An exposed β-strand poses a chemical problem for a binder: its backbone polar groups need partners once water is displaced, while its greasy side chains need cover. The site here, on a Secretin/TonB short N-terminal domain-containing protein from Gluconobacter, combines such strands with helices and a run of acidic residues. The binder is a nanobody. What is described here as an effect on binding is a prediction: structures and outcomes alike are computed, not measured.

Target: MLRIETKALAAAVAELARKTKCPVLVDEELLRGGKSIAIAGVYTPREALIRLLGNAELDVVETVQGLAVMPVSYRAAHCMDHAERM

Starting nanobody: QVQLVESGGGSVQAGGSLRLSCAASGYTFSTNATGWFRQAPGKEREGVAALIAEIGLAYYADSVKGRFTVSLDNAKNTVYLQMNSLKPEDTALYYCAAGSGGLVRLRSADSYDYWGQGTQVTVSA

A model of the two together, with the target as the first chain:
Amino acid sequence: MLRIETKALAAAVAELARKTKCPVLVDEELLRGGKSIAIAGVYTPREALIRLLGNAELDVVETVQGLAVMPVSYRAAHCMDHAERM
Amino acid sequence: QVQLVESGGGSVQAGGSLRLSCAASGYTFSTNATGWFRQAPGKEREGVAALIAEIGLAYYADSVKGRFTVSLDNAKNTVYLQMNSLKPEDTALYYCAAGSGGLVRLRSADSYDYWGQGTQVTVSA
């Protein structure tokens, strides 16, 4: 059972990582000025993070180290899917 | 033990370019986040770039966007910071940093446990 109240988005993400023991990798600029929605329930760390972000502009990607948060527009700026440099 | 060694610093005139290197032992950049930081005299250390090489994701401070590029040579386990269009404001001691678990704020110094000794970059007007 995971419960995180509405708060500054950076604080909510930090609480999530602490409570689930799943690292979250994020450029903190992406979280500036945001507020989380409240969540309560049984979630995987990835599901919980997606709900906390509540933002179609951000994406969550699994890595060996943890959950990475990126803007969806960053992938669009990669010039579709046929660029192989990165 | 994790060891990070920066190199490639030097003196250059404004508008010039430099490429910094960070070679690691005991830490694998391809599966772990890496940050580049800089510190000018009298200022706090600031995050200029971060790389999550596993997914090809890089972040940059606004002050360096479009001028700096981070990359990985996986075979050499070495991360690079290509610095173009250098300005006197870029003068600083540059560090690479390797992270640990928890919330990893990619451009915050307190998210990283391991640091190199730094390499000096000096940009003349």
């Amino acid at each position: 059972m995971l419960r995180i109240e509405t708060k500054a988005l950076a604080a909510a993400v930090a609480e999530l990582a602490r409570k689930t023991k799943c690292p979250v990798l994020v450029d903190e600029e992406l979280l500036r000025g945001g507020k989380s929605i409240a969540i309560a329930g049984v979630y995987t760390p990835r599901e919980a993070l997606i709900r906390l972000l509540g933002n179609a502009e951000l994406d969550v990607v699994e890595t060996v180290q943890g959950l990475a948060v990126m803007p969806v527009s960053y992938r669009a700026a990669h010039c579709m899917d046929h660029a192989e440099r990165m | 033990q994790v060891q990070l060694v920066e190199s490639g610093g030097g003196s250059v005139q404004a508008g010039g370019s430099l490429r910094l290197s960070c070679a690691a032992s005991g830490y694998t950049f391809s599966t772990n986040a890496t940050g580049w930081f800089r510190q000018a005299p009298g200022k706090e250390r600031e995050g200029v770039a971060a790389l999550i090489a596993e997914i090809g994701l890089a972040y940059y401070a606004d002050s360096v966007k479009g001028r700096f590029t981070v990359s990985l040579d996986n075979a050499k386990n070495t991360v690079y910071l290509q610095m173009n269009s250098l300005k006197p404001e870029d003068t600083a001691l540059y560090y690479c940093a390797a992270g640990s678990g928890g919330l990893v704020r990619l451009r915050s110094a307190d998210s990283y446990d391991y640091w190199g000794q730094g390499t000096q970059v000096t940009v003349s007007a």

Numbering runs sequentially along each chain, with no antibody scheme. At the start, the nanobody's CDR3 lies along target residues Val24 to Glu28, while CDR1 and CDR2 mainly meet the stretch from Val61 to Tyr74. Each variant is compared with the parent sequence, meaning the best design so far.

## Variant 1: positions 33 and 55

With A33Y in CDR1 and I55Y in CDR2, computed binding goes down. In the parent, Ala33 hydrogen-bonds through its backbone to target Gln65, and Ile55 rests against target Val61 and Thr63. The variant cannot be placed reliably on the target. The rings may be too bulky, but neither can be blamed individually.

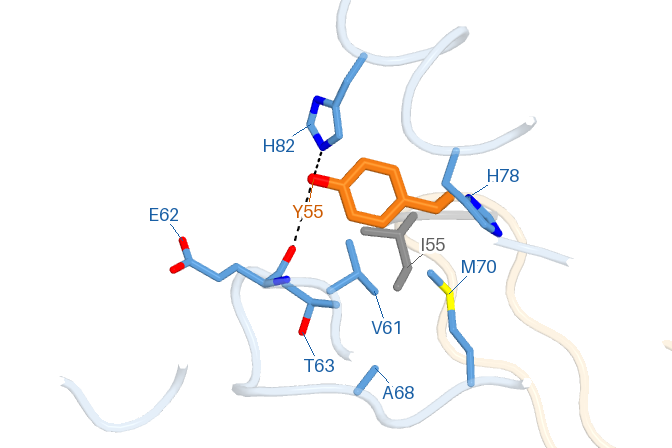
I55Y near target Val61, Thr63 and Met70, with the old side chain gray, the new one orange and target residues blue. Here and below, any dashes link polar atoms that lie close in one sampled model; the text goes by what most predictions agree on, which may be fewer bonds.

## Variant 2: positions 102 and 106

Two CDR3 swaps, G102I and L106P, make the modelled interface deteriorate sharply. Gly102 and Leu106 form backbone hydrogen bonds with target Val24 and Val26 respectively, as paired strands do. No dependable complex emerges for the variant. Proline lacks an amide hydrogen and isoleucine restricts a flexible position, so either might upset the pairing.

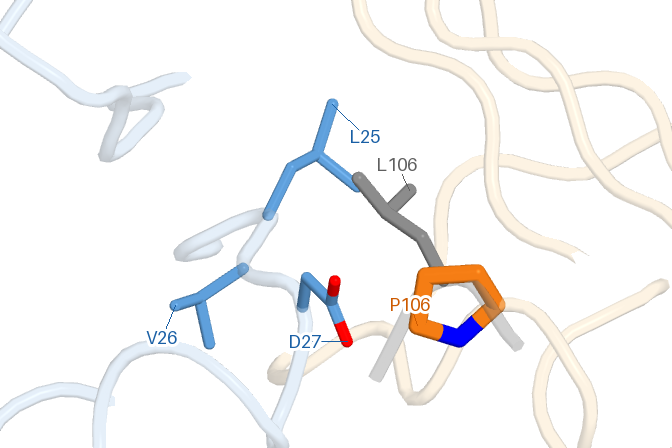
L106P beside target Leu25, Val26 and Asp27.

## Variant 3: positions 54 and 59

Computed binding goes far down when CDR2 takes E54V and Y59R. Glu54 lies against target Thr63 and Val64 and bonds to the latter's backbone, while Tyr59 touches target Asp27 and bonds to the backbone of Val69. The variant's placement is uncertain. Valine has no side-chain group for hydrogen bonding, which may be part of the cost.

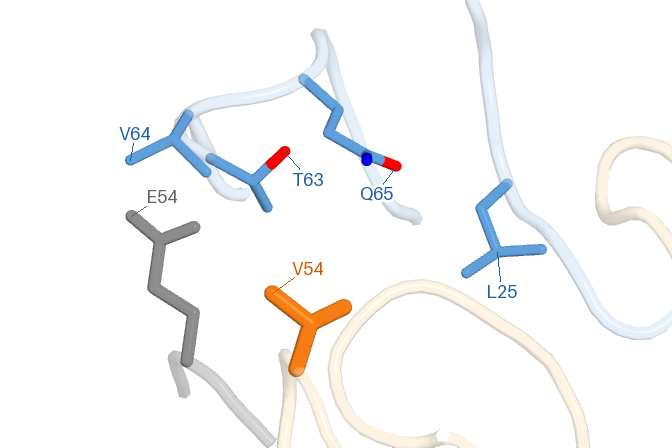
E54V near target Thr63, Val64 and Gln65.

## Variant 4: positions 33 and 107

Under A33V and R107Q, the modelled interface deteriorates. Val33 keeps the backbone bond to target Gln65 and adds contact with Leu25. In CDR3, Arg107's salt bridge to target Asp27 is gone, and Gln107 offers a backbone bond to target Glu28 instead. Losing a positive charge beside these acids is a plausible cause, though valine may contribute.

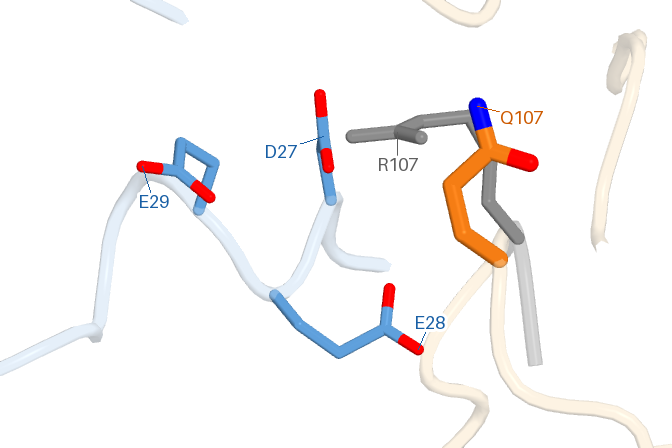
R107Q beside target Asp27, Glu28 and Glu29.

## Variant 5: position 104

The single CDR3 swap V104L makes computed binding go up. Like valine, leucine pairs its backbone with target Val24 and Val26 and leans on Leu25. Elsewhere, the nanobody's Asn32 and Gly99 gain contact with target Gln65. The longer hydrocarbon side chain may fill the space better and settle the nearby loops. This variant becomes the parent sequence.

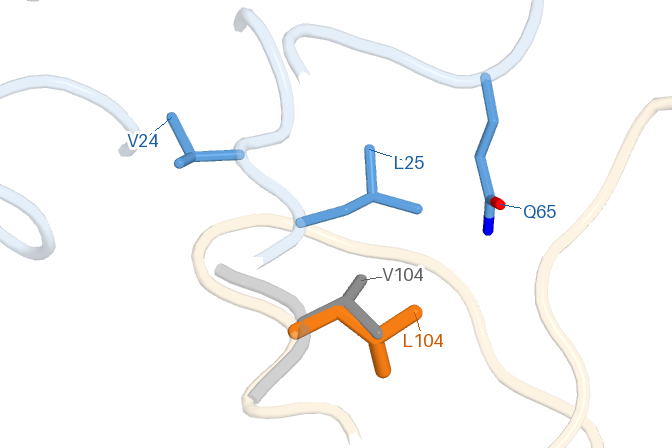
V104L with target Val24, Leu25 and Gln65.

## Variant 6: positions 31 and 103

Combining T31I in CDR1 with L103K in CDR3 sends computed binding steeply down. The parent's Thr31 touches target Val64, and its Leu103 nestles against target Ala14 and Val24. The variant has no trustworthy bound structure. Lysine would bring a charge onto a nonpolar patch, a likely penalty that cannot be separated from the effect of isoleucine.

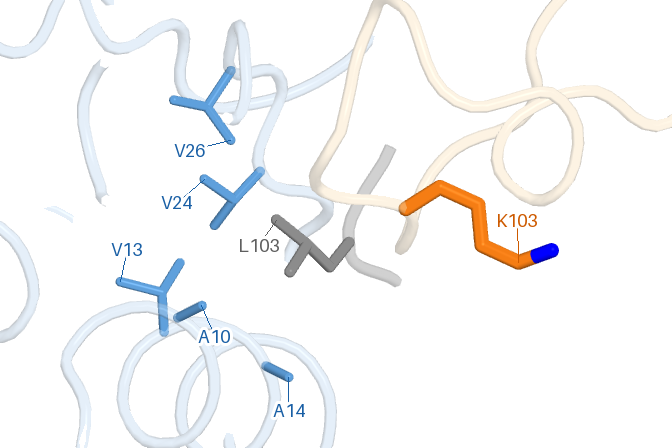
L103K near target Ala14, Val24 and Val26, with the variant laid onto the earlier design's pose.

## Variant 7: position 55

With I55R alone, the modelled interface deteriorates severely. Isoleucine covers target Val61 and Thr63, whereas the arginine variant finds no convincing position on the target. This strand surface seems to suit a compact hydrocarbon better than a long, charged side chain that is costly to strip of water.

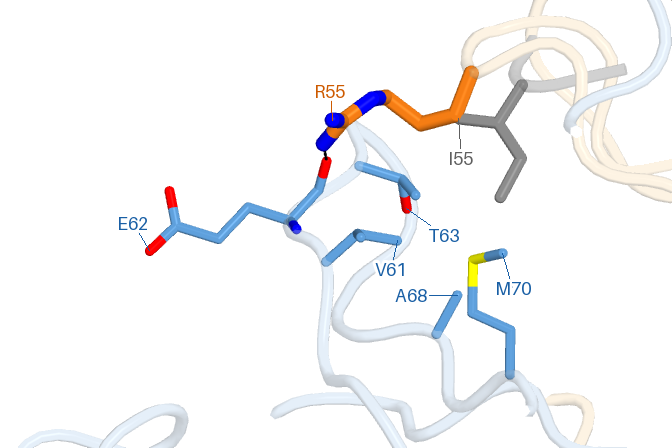
I55R near target Val61, Glu62 and Thr63.

## Variant 8: position 104

L104E brings computed binding a long way down. Glu104 keeps the backbone bond to target Val24 but loses the one to Val26, and it touches target Ala14 instead of Leu25. A carboxylate is probably a poor neighbour for that leucine, and the strand pairing appears to fray as a result.

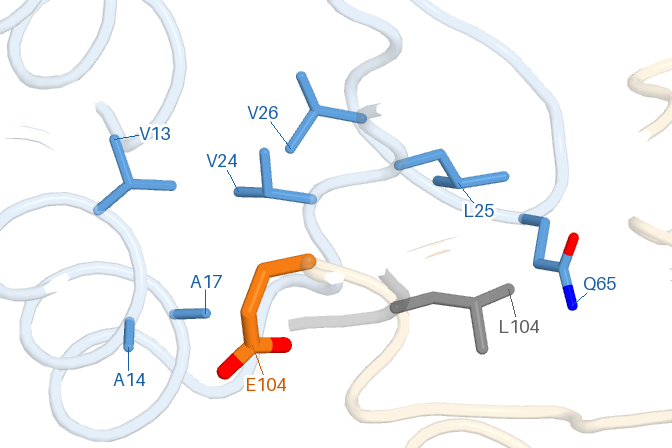
L104E among target Ala14, Val24, Leu25 and Val26.

## Variant 9: positions 102 and 105

The modelled interface improves with G102N and R105Y in CDR3. Asn102 keeps glycine's backbone bond to target Val24, adds a hydrogen bond to the backbone of Ala17, and touches Ala17 and Lys21. Tyr105 retains arginine's contact with target Glu28, reaches Val26 and bonds to the backbone of Ala10.

The nanobody's Arg107 also spreads across target Asp27, Glu28 and Glu29, although its Tyr59 loses contacts. Both new side chains link the paired strand to a target helix, so either could account for the gain. Both enter the parent sequence.

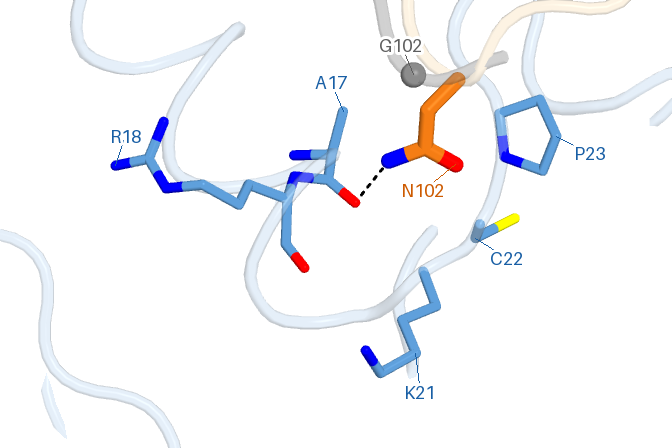
G102N near target Ala17, Arg18 and Lys21.

## Variant 10: positions 31 and 33

When CDR1 receives T31S and A33R, computed binding goes down heavily. Ser31 leaves target Val64 and only grazes Gln65. Arg33 touches and hydrogen-bonds to that glutamine, but alanine's backbone bond is lost. The whole nanobody shifts, giving up CDR2's backbone bonds to target Tyr74 and bringing its own Asp62 near the like-charged target Glu29. Arginine may need more room than the original arrangement allows.

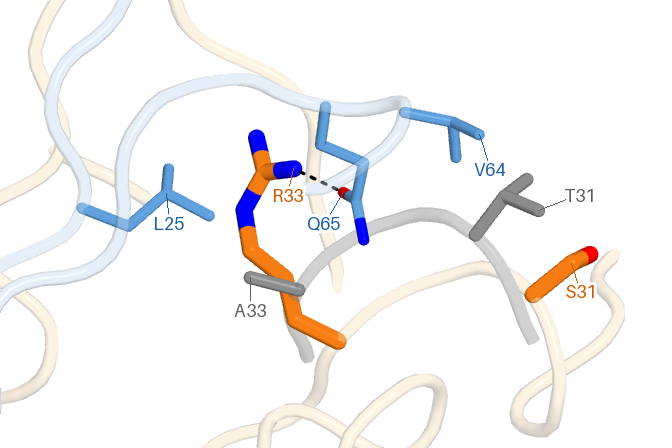
A33R and T31S near target Leu25, Val64 and Gln65.

## Variant 11: position 33

A33P causes the modelled interface to deteriorate greatly. Proline touches target Leu25 but forfeits the backbone bond to Gln65, as might be expected without an amide hydrogen. The nanobody's Thr31 and Asn32 form new bonds to Gln65, yet Gly99 loses its own and Thr31 leaves target Val64. The rearranged network appears to be a poor substitute.

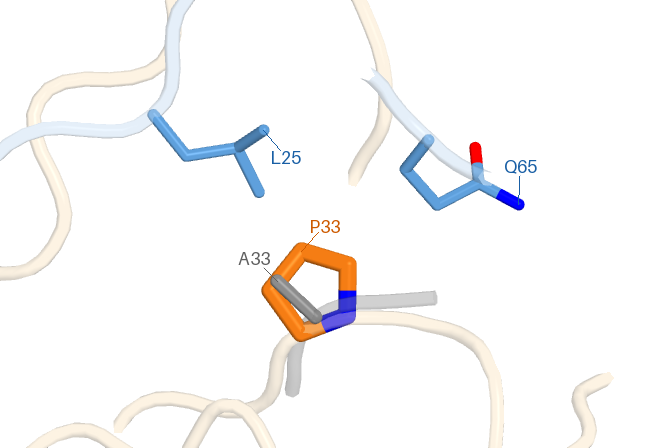
A33P beside target Leu25 and Gln65.

## Variant 12: positions 31 and 55

Pairing T31A with I55R drives computed binding far down. Ala31 gives up target Val64 and merely brushes Gln65. Arg55 trades this parent's contacts with target Thr63 and Met70 for contact with Val61 and a bond to the backbone of Glu62, and the nanobody's Asn102 loses target Ala17. Since I55R was costly alone in variant 7, it may explain much of the drop.

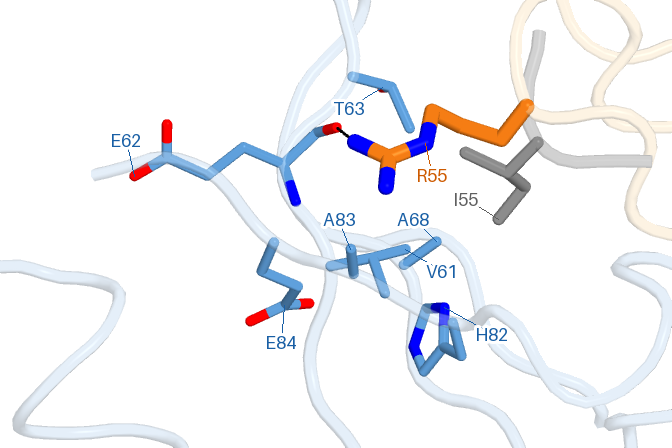
I55R near target Val61, Glu62, Thr63 and Ala68.

## Variant 13: positions 58 and 105

With A58T in CDR2 and Y105W in CDR3, computed binding goes up. Thr58 makes the same backbone bond to target Tyr74 as alanine. Trp105 gives up tyrosine's hydrogen bond but lies against target Ala10, Val13, Val26, Glu28 and Leu31. A broad indole ring suits this largely nonpolar hollow and is the likelier source of the gain, though it is not tested alone. The parent sequence takes both swaps.

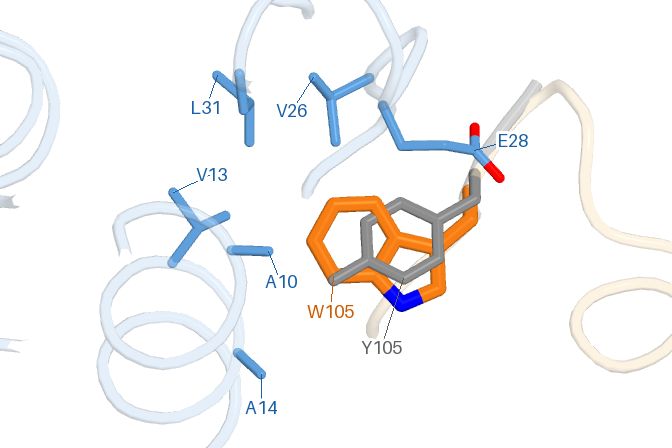
Y105W among target Ala10, Val13, Val26, Glu28 and Leu31.

## Variant 14: position 106

On its own, L106P makes the modelled interface deteriorate drastically. The parent's Leu106 touches target Val26 and Asp27 and bonds through its backbone to Val26 and Glu28. With proline, no credible complex is predicted, probably because its ring interrupts strand pairing. This swap could therefore suffice to explain variant 2.

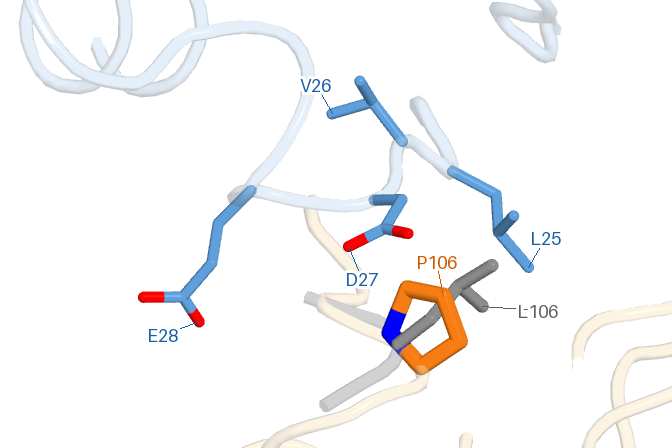
L106P alongside target Leu25, Val26, Asp27 and Glu28.

## Variant 15: positions 54 and 55

Computed binding goes down with the neighbouring swaps E54M and I55Y. Met54 still touches target Thr63 but loses glutamate's contact and hydrogen bond with Val64. Tyr55 meets target Val61, where isoleucine meets Thr63. Either the missing polar anchor or the displaced contact could be responsible.

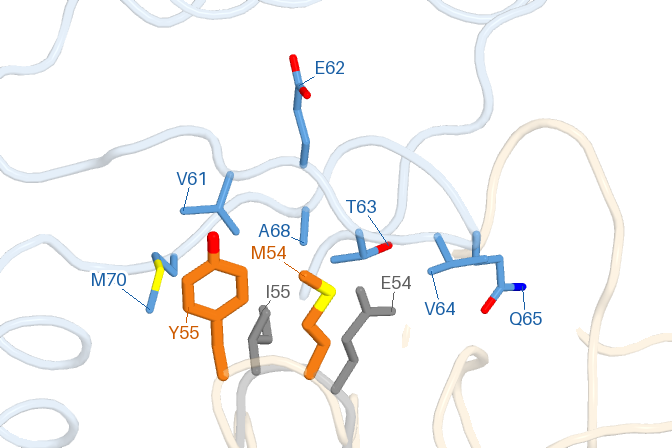
I55Y and E54M near target Val61, Thr63 and Val64.

## Variant 16: positions 104 and 107

L104K together with R107K leaves the modelled interface badly deteriorated. The parent's Leu104 sits against target Leu25, and its Arg107 forms a salt bridge with Asp27 while touching Glu28 and Glu29. The variant's bound geometry is unresolved. Lysine preserves the charge at 107 but introduces one at 104, the stronger suspect given variant 8.

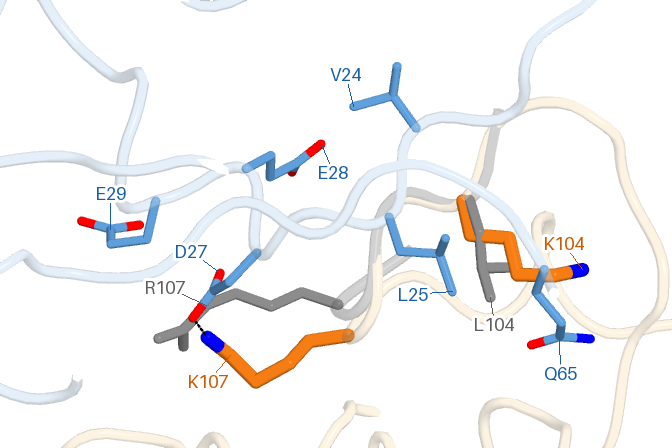
L104K and R107K near target Leu25, Asp27, Glu28 and Glu29.

## Variant 17: positions 54 and 104

For E54D with L104R, computed binding goes down by a wide margin. Asp54 reproduces glutamate's contacts. Arg104 keeps the strand pairing and the contact with target Leu25, and adds a hydrogen bond to Gln65. However, the nanobody's Ala33 and Gly99 lose their bonds to that glutamine, and Asn102 loses its bond to target Ala17. Arginine may compete for Gln65 while bringing charge into a nonpolar spot.

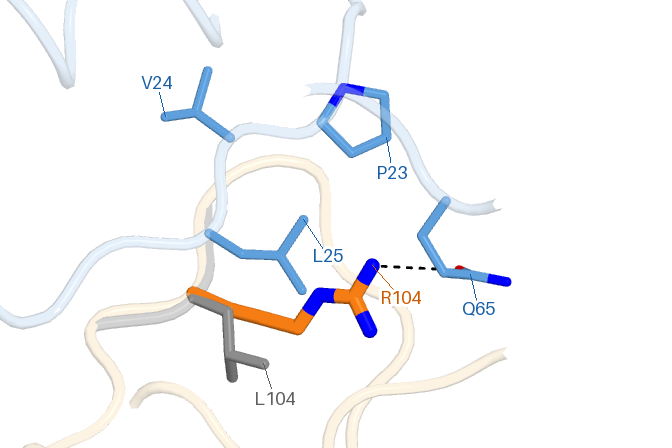
L104R with target Val24, Leu25 and Gln65.

## Variant 18: positions 31 and 51

The modelled interface deteriorates with T31Y in CDR1 and L51Y in CDR2. Tyr31 touches target Val64 as threonine does, and position 51 has no persistent target contact before or after. The nanobody's Tyr59 slips off target Asp27, but the contacts offer little explanation for the decline.

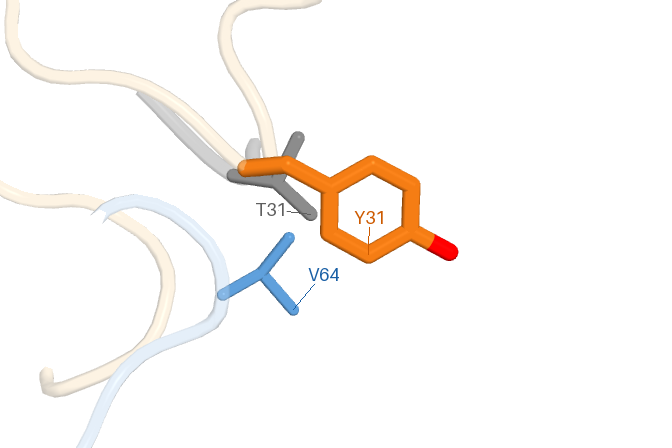
T31Y beside target Val64.

## Variant 19: position 106

L106F leaves computed binding essentially unchanged. Phenylalanine preserves leucine's backbone bonds to target Val26 and Glu28 and adds contact with Leu25, while the nanobody's Tyr59, Asn102 and Arg107 each give up some contact. The position seems to accept a larger nonpolar group provided its backbone can still pair. The parent sequence keeps leucine.

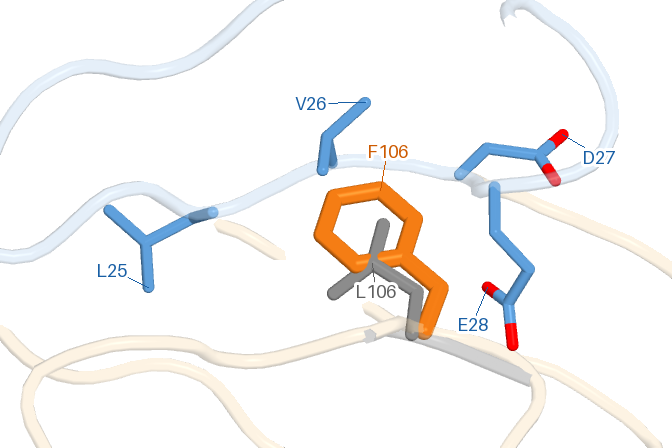
L106F alongside target Leu25, Val26, Asp27 and Glu28.

## The resulting design

The best design overall is variant 13, which differs from the start by A58T, G102N, V104L and R105W. Its predicted binding is far better than the starting nanobody's, and its interface is modelled with confidence.

Final nanobody: QVQLVESGGGSVQAGGSLRLSCAASGYTFSTNATGWFRQAPGKEREGVAALIAEIGLTYYADSVKGRFTVSLDNAKNTVYLQMNSLKPEDTALYYCAAGSGNLLWLRSADSYDYWGQGTQVTVSA

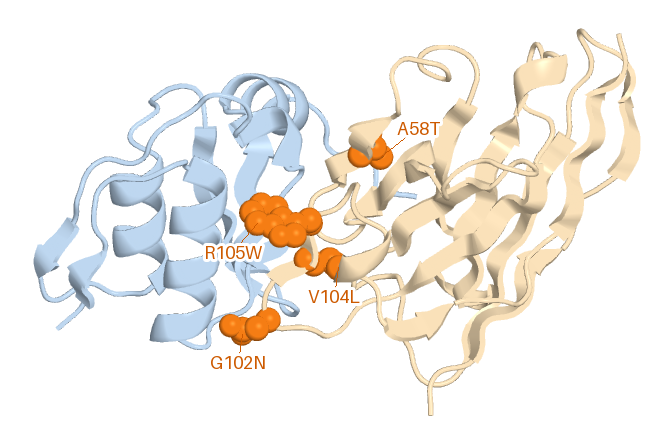
The whole final complex, with the target pale blue, the binder pale orange and the side chains that differ from the start as orange spheres.

## What this target wants

The predictions favor a CDR3 that pairs with target Val24 and Val26 through the backbones of binder positions 102, 104 and 106, and carries mostly nonpolar side chains. Leucine at 104, against target Leu25, is the one improvement traced to a single swap. Leucine also serves at 103, and leucine or phenylalanine at 106. The best design adds tryptophan at 105 for the hollow around target Val13 and Leu31, flanked by Asn102 reaching the target helix and Arg107 facing the acidic Asp27 to Glu29.

In the other loops, the models favor keeping Thr31 by target Val64, a small Ala33 with its backbone free to bond to Gln65, a side chain at 54 that can bond to the Val64 backbone, and a compact hydrophobe at 55. Backbone bonds to target Tyr74 from positions 56 and 58 complete this side. Several of these preferences rest on paired swaps and remain tentative.

The clearest things to avoid are proline at 33 or 106, charge at 104 and arginine at 55. In these predictions, a new hydrogen bond does little good when it displaces existing backbone bonds or nonpolar contacts.